# Redesigning a minibinder for the chromosome partition protein Smc

The target was the chromosome partition protein Smc from the DPANN group.

Target sequence: MELKGIKNKTSLIGLEKPEISGFSEEGILDIVGQERITSLKKAISEINKLIDERKKLSLEFIKEGENIKSEISNLILENESTLRALGQNEALIEKNALRNKKIEISELQLNEKINCWKDIALLRKELRIYEKELSEKESRIKELNEILRED

Starting binder: SELIELVEDPDFEKEDLEDMIEMDPDAKEEGKEILELYDDLGDDDELDKKYRVKLFKKMVEAIEEEKEAIKN

Modelled complex:
């Protein structure tokens, strides 16, 4: 009914649009708009899920690093008398090697935090694009519904 | 340095700053102060927009200071 040229004169005049007359331009627009809205909501949900999963992986990596550093600290304490028996020079070298491992793990943990934030920041930029489009589509449908009610 | 250039993106919002603070609990107190300053800013003012970018950069500097402290 609203499709341009359709309501027209059908200047092949007796030519009907049987199934098309059952589908007005407004009805077709609503169906396509709703499918896009559904797709946007799904994409938004999936991006939020990816953000949550990325955070979880980062936290697990950080936690494992803490466990390893704790094990290294225990090794230093458990082997203190043995390290002393090896002599002062050898004890210092071994203790420094264990401390350097802990530092290395702390550097890996900080790099992971930074990488996680960068990944999430990119995901949030994409999320905001989809959320903006969803908001615009929903507002447009609301405007169209108000125009149609005004008769 | 790369991180500092990244936070100049005008599309960053409060959620991005909150994420930075959440991911680095060792800078939690400084991050909390930065977030309070962020909340005091208004909208649409060009100076407020520039200051928001400066607040992101302060958070990056806190993270990079932590990086240096680990190495030393």

The structures and binding effects described here, however plausible, were all computed rather than measured.

## D11E, F12H and I70V

In this binder, D11E, F12H and I70V were predicted to reduce binding sharply. In the starting design, the first baseline, loop residue D11 made a backbone hydrogen bond to target R128, F12 lay against target W117, A121 and K125, and I70 in helix 4 met target S106, E107 and L110. The mutant could not be placed reliably. A more polar ring and a shorter valine may have weakened nonpolar contact, but no replacement could be singled out.

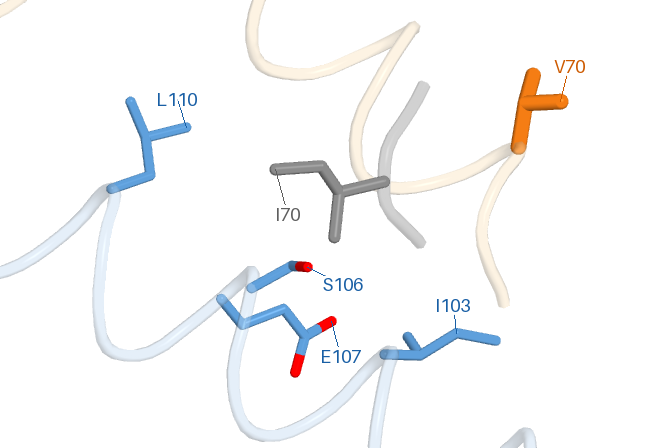
I70V overlaid on the baseline pose near target S106, E107 and L110, with the old side chain gray, the new one orange and target residues blue. Here and below, any dashes link polar atoms that lie close in one sampled model; the text counts only contacts that most of the models share.

## A27L

Under A27L, the modelled interface became stronger, and this mutant became the baseline. Neither alanine nor leucine at this loop position made a lasting contact with the target, but nearby binder D24 gained one with target K113. The larger side chain may have helped indirectly by settling the loop.

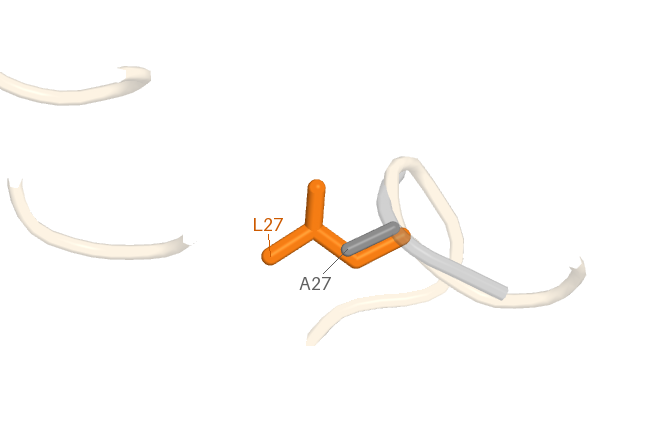
A27L, with no target residue near enough to show.

## D16E and M20F

According to the structural model, D16E and M20F increased binding, and both were carried forward. In helix 2, E16 kept the aspartate's backbone hydrogen bond to target W117 and salt bridge to R128, while also reaching A121 and R124. M20 had rested against W117, whereas F20 spread across target K113, I114 and W117, a surface plausibly suited to a broad aromatic ring.

Elsewhere, binder D11 gained a salt bridge to target K125, while binder L3 and I70 lost touch with target K118 and E107, respectively.

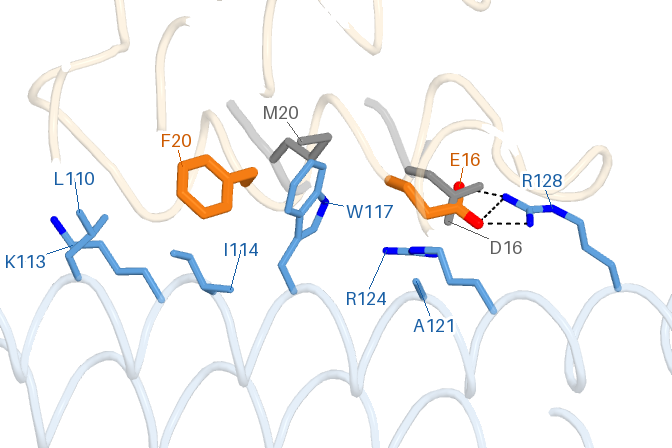
D16E and M20F beside target K113, I114, W117, A121, R124 and R128.

## L55F and M59L

Bearing L55F and M59L, the binder was predicted to bind much less strongly, so the baseline stayed. Position 55 in helix 4 made no consistent target contact with either side chain, and L59 lost the methionine's faint touch on target W117. Binder I63 also left W117, and D11's bridge to target K125 broke. The bulkier F55 may have disturbed the helix, though it was not tested alone.

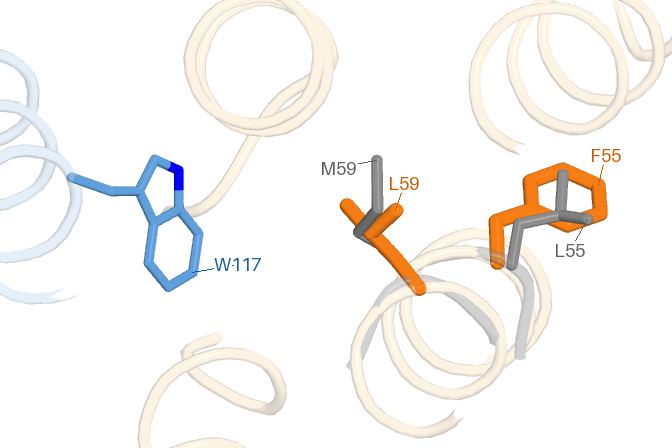
L55F and M59L with target W117.

## D24T and M59F

In this binder, D24T and M59F greatly reduced predicted binding and were dropped. Loop residue T24 still touched target K113, but lacked the charge to keep the aspartate's salt bridge. F59 lost the light contact with target W117. Binder F20 also parted from K113, and D11 lost its bridge to target K125. Either the missing charge or the rigid ring could have been responsible.

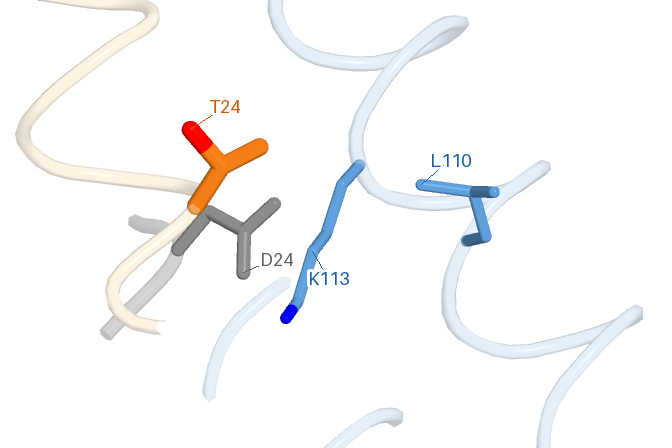
D24T near target L110 and K113.

## E16Q, L17K and F20A

Under E16Q, L17K and F20A, the computed interface became far weaker, with no dependable binding mode, and the baseline held. These helix 2 replacements removed the charge that paired with target R128, put a positive charge where leucine had grazed target W117, and deleted the ring covering target K113, I114 and W117. Each was a plausible liability.

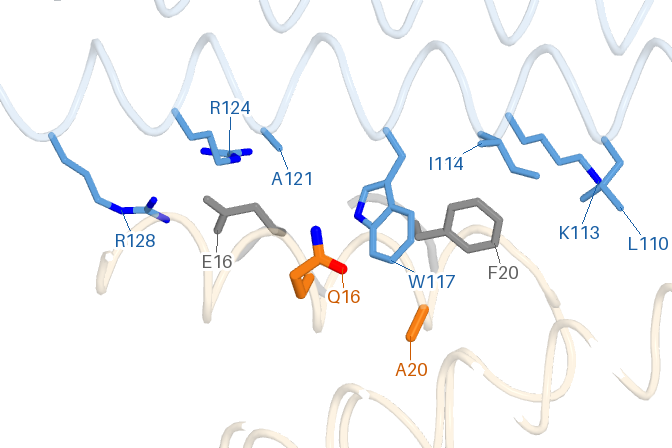
E16Q and F20A overlaid on the baseline pose near target K113, I114, W117 and R128.

## E13W and F20W

According to the structural model, E13W and F20W decreased binding steeply, and neither was kept. Loop residue E13 had formed a salt bridge with target R128, which tryptophan cannot do. The larger ring at position 20 may also have crowded target K113, I114 and W117, but the mutant's placement was too uncertain to tell.

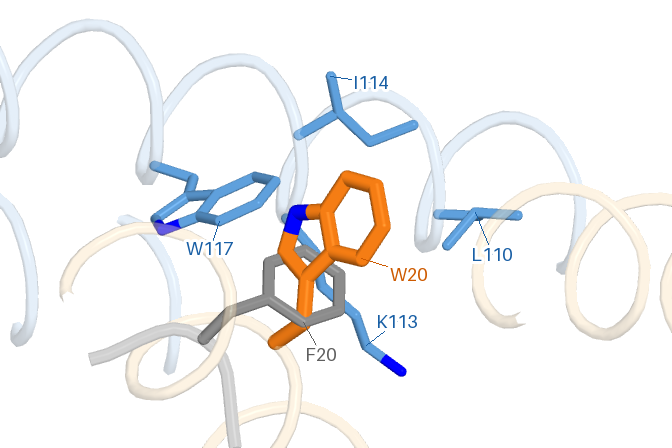
F20W overlaid on the baseline pose near target K113, I114 and W117.

## E16D

Bearing E16D, the binder had about the same predicted strength, and the baseline kept E16. The shorter aspartate lost contact with target A121 and R124 but preserved the backbone hydrogen bond to W117 and the salt bridge to R128. Either acid therefore seemed adequate, which pointed to M20F as the main source of the earlier gain from D16E and M20F.

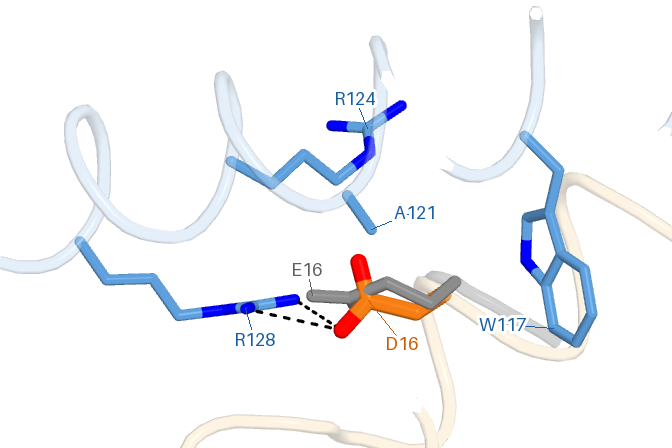
E16D beside target W117, A121, R124 and R128.

## A62V

In this binder, A62V was predicted to reduce binding substantially, and it was discarded. Neither residue at this helix 4 position consistently touched the target, yet binder D11 lost its bridge to target K125 and F20 left target K113. Binder L3 and F12 gained contacts with target K118 and A121, respectively. Direct contacts did not explain the loss, but branched valine suits helices less well than alanine and may have strained the fold.

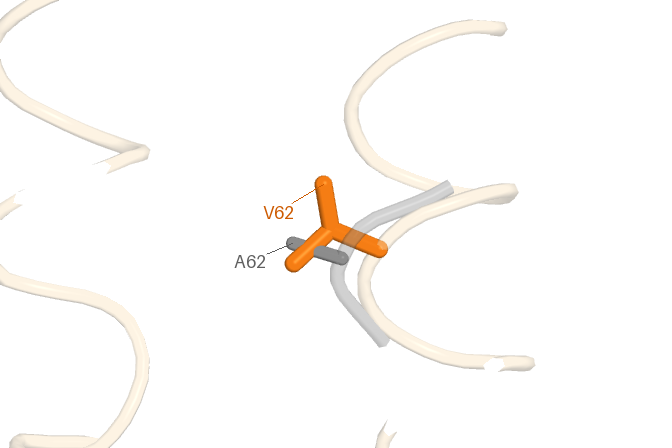
A62V, with no target residue close enough to appear.

## E13I and E15Q

Under E13I and E15Q, the predicted interface became much weaker, leaving the baseline in place. E13 had paired with target R128, and E15 in helix 2 with both R124 and R128. The mutant had no trustworthy docked position, perhaps because it removed neighboring acids from this positive patch at once.

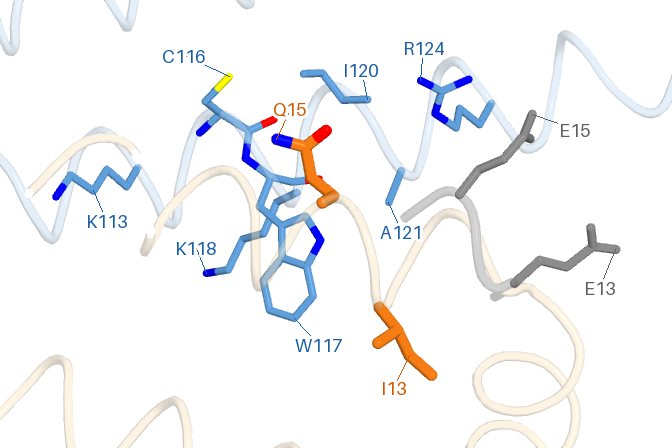
E13I and E15Q overlaid on the baseline pose near target W117, I120, A121 and R124.

## L3V and I63M

According to the structural model, L3V and I63M decreased binding heavily, and both were set aside. L3 in helix 1 and I63 in helix 4 had each nestled against target I114 and W117. The mutant's orientation was unresolved. Both new residues were still hydrophobic, suggesting that side-chain shape mattered at one or both positions.

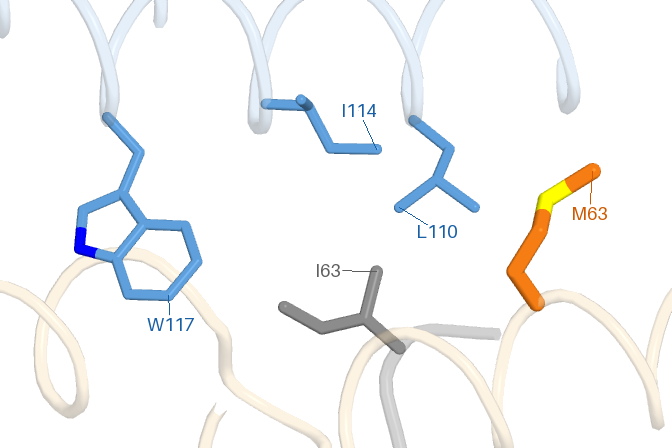
I63M overlaid on the baseline pose near target L110, I114 and W117.

## E16D, K32E and M59L

Bearing E16D, K32E and M59L, the binder was expected to bind with roughly unchanged strength, so the baseline remained. D16 again kept its links to target W117 and R128 while losing A121 and R124. Position 32 in helix 3 stayed out of the interface. L59 now sat against target W117, which methionine had only brushed. Leucine was apparently tolerated here, casting more suspicion on L55F in the earlier pairing.

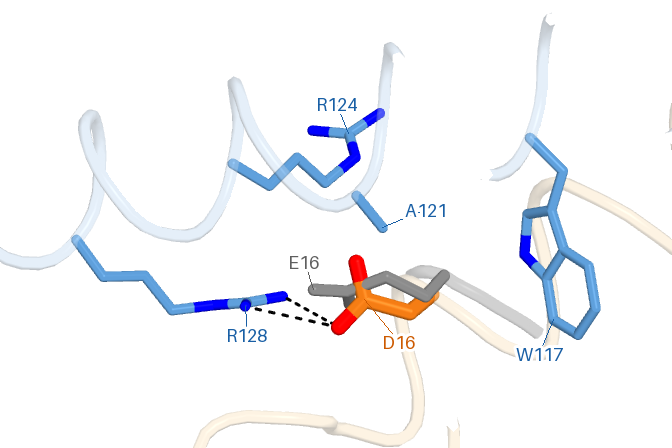
E16D with target W117, A121, R124 and R128.

## D11E, F20Q and I70F

In this binder, D11E, F20Q and I70F caused a large predicted drop in binding and were not retained. D11 had engaged target K125 and R128, F20 had covered K113, I114 and W117, and I70 had met S106 and L110. No reliable complex emerged. Polar glutamine seemed a poor substitute for the ring at position 20, though the longer E11 or bulkier F70 could also have interfered.

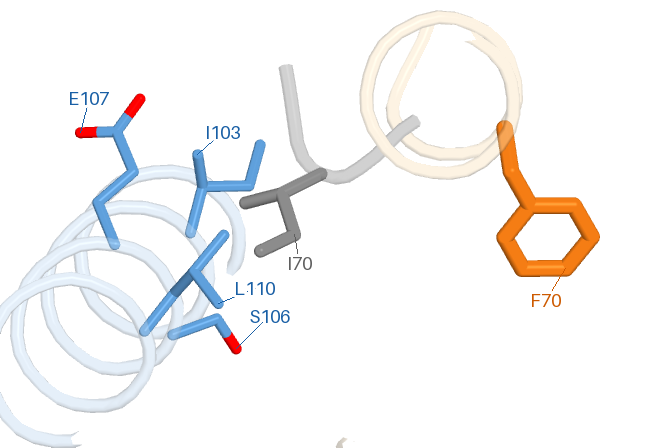
I70F overlaid on the baseline pose near target I103, S106, E107 and L110.

## E16Q, E22W and M59Y

Under E16Q, E22W and M59Y, the modelled interface became far weaker, and the baseline stood. The helix 2 replacements removed the acids that bridged to target R128 and K55, while tyrosine added bulk where M59 had skimmed target W117. Lost charge pairing was a plausible cause, but the binder could not be positioned well enough to check.

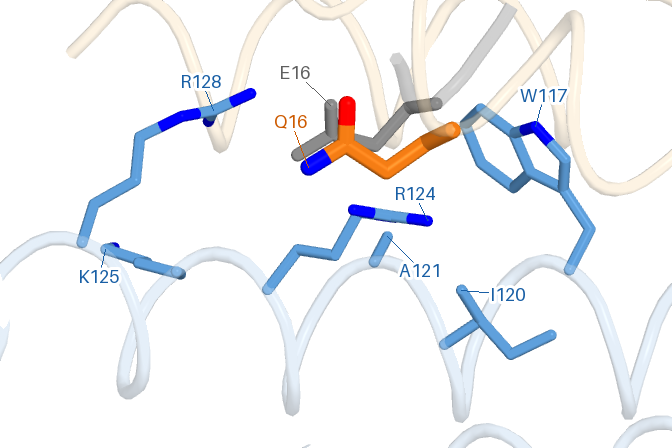
E16Q near target W117, A121, R124 and R128.

## E13R, D19S and M59Y

According to the structural model, E13R, D19S and M59Y greatly decreased binding, and none was adopted. E13R put a positive charge where glutamate had paired with target R128, inviting repulsion. D19S in helix 2 removed the acid bridging target K55 and R124, and tyrosine again replaced the methionine near target W117. Without a credible pose, their effects could not be separated.

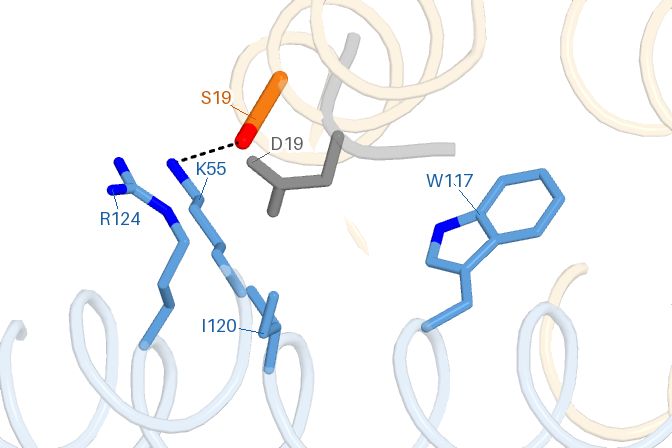
D19S near target K55, W117, I120 and R124.

## E15Q, L35I and M59L

Bearing E15Q, L35I and M59L, the binder was predicted to bind more strongly and became the new baseline. Q15 gave up the salt bridges to target R124 and R128 but still lay against R124. Position 35 in helix 3 remained outside the interface. L59 made fuller contact with target W117, and binder I70 regained target E107.

No single replacement could take the credit, especially as M59L had appeared in mutants that did not improve. Position 15, however, evidently did not need a charge in this setting.

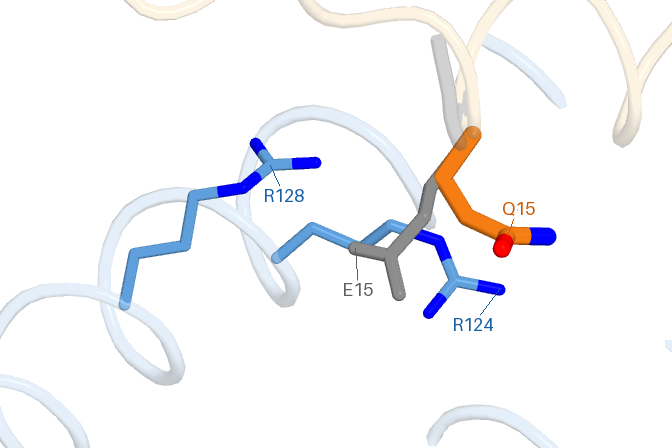
E15Q beside target R124 and R128.

## E13P, Q15E and D39K

In this binder, E13P, Q15E and D39K sharply reduced predicted binding, so the baseline was kept. Proline removed E13's charge pairing with target R128 and would restrict the loop's backbone. Q15E restored an acid where glutamine had met target R124, and D39 in helix 3 had no regular target contact. The mutant found no convincing pose, like the others that replaced E13.

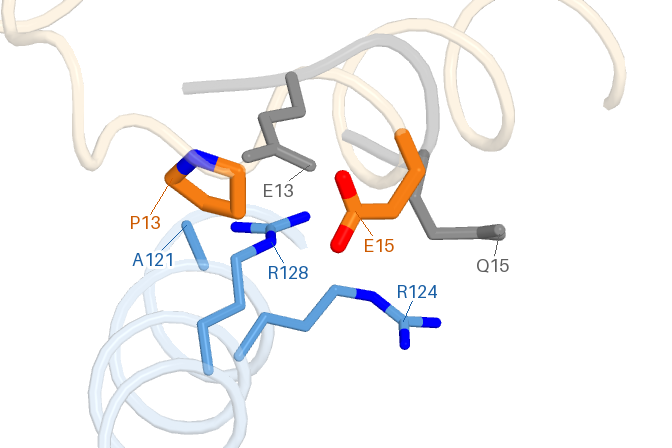
E13P and Q15E overlaid on the baseline pose near target A121, R124 and R128.

## Q15E and M23F

Under Q15E and M23F, the computed interface became much weaker, and both were rejected. E15 recovered its salt bridges to target R124 and R128. In helix 2, M23 had touched target C116 and W117, whereas F23 contacted target K55, L59 and C116. The binder's own L59 and I63 also lost W117. The rigid ring may have disrupted the cluster around this tryptophan, though Q15E could have contributed.

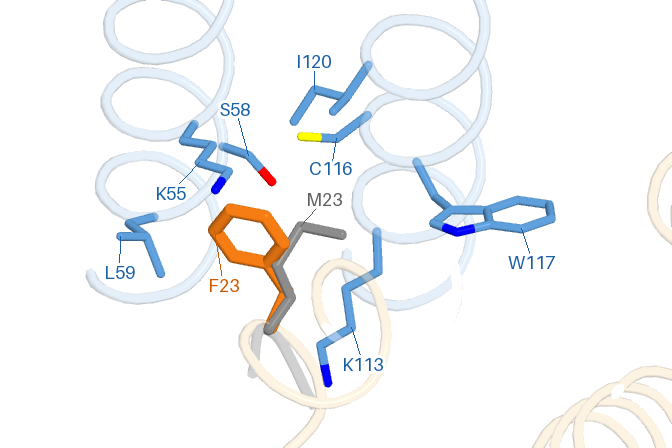
M23F among target K55, L59, C116 and W117.

## The final design

The best design carried E15Q, D16E, M20F, A27L, L35I and M59L. It was predicted to bind far better than the starting binder, with a confidently modelled interface.

Final binder: SELIELVEDPDFEKQELEDFIEMDPDLKEEGKEIIELYDDLGDDDELDKKYRVKLFKKLVEAIEEEKEAIKN

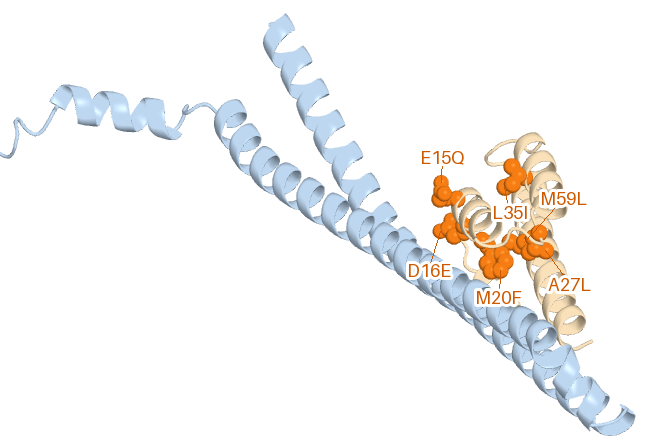
The final complex, with the target pale blue, the binder pale orange and side chains that differ from the start as orange spheres.

## What this target wants from a binder

The predictions favored a close-fitting hydrophobic cluster around target I114 and W117, supplied by binder L3, L6, V7, F12, F20, M23, L59 and I63. Phenylalanine at 20 had the clearest support, while mutants with alanine, glutamine or tryptophan there fared badly. Farther along, binder E66, K67 and I70 covered target L110.

Around that cluster, the models favored acids facing the target's positive residues: binder E2 to K118, D9 and D11 to K125, E13 and E16 to R128, D19 to K55 and R124, E22 to K55, and D24 to K113. Position 16 accepted either acid, and position 15 accepted neutral glutamine.

Outside the interface, the predictions preferred leucine at binder position 27 and alanine at 62. They argued against removing the acids at 13, 16, 19, 22 or 24, changing the shapes at 3, 63 or 70, and adding aromatic bulk at 23, 55 or 59, although those warnings came from combined replacements and remained tentative for any one position.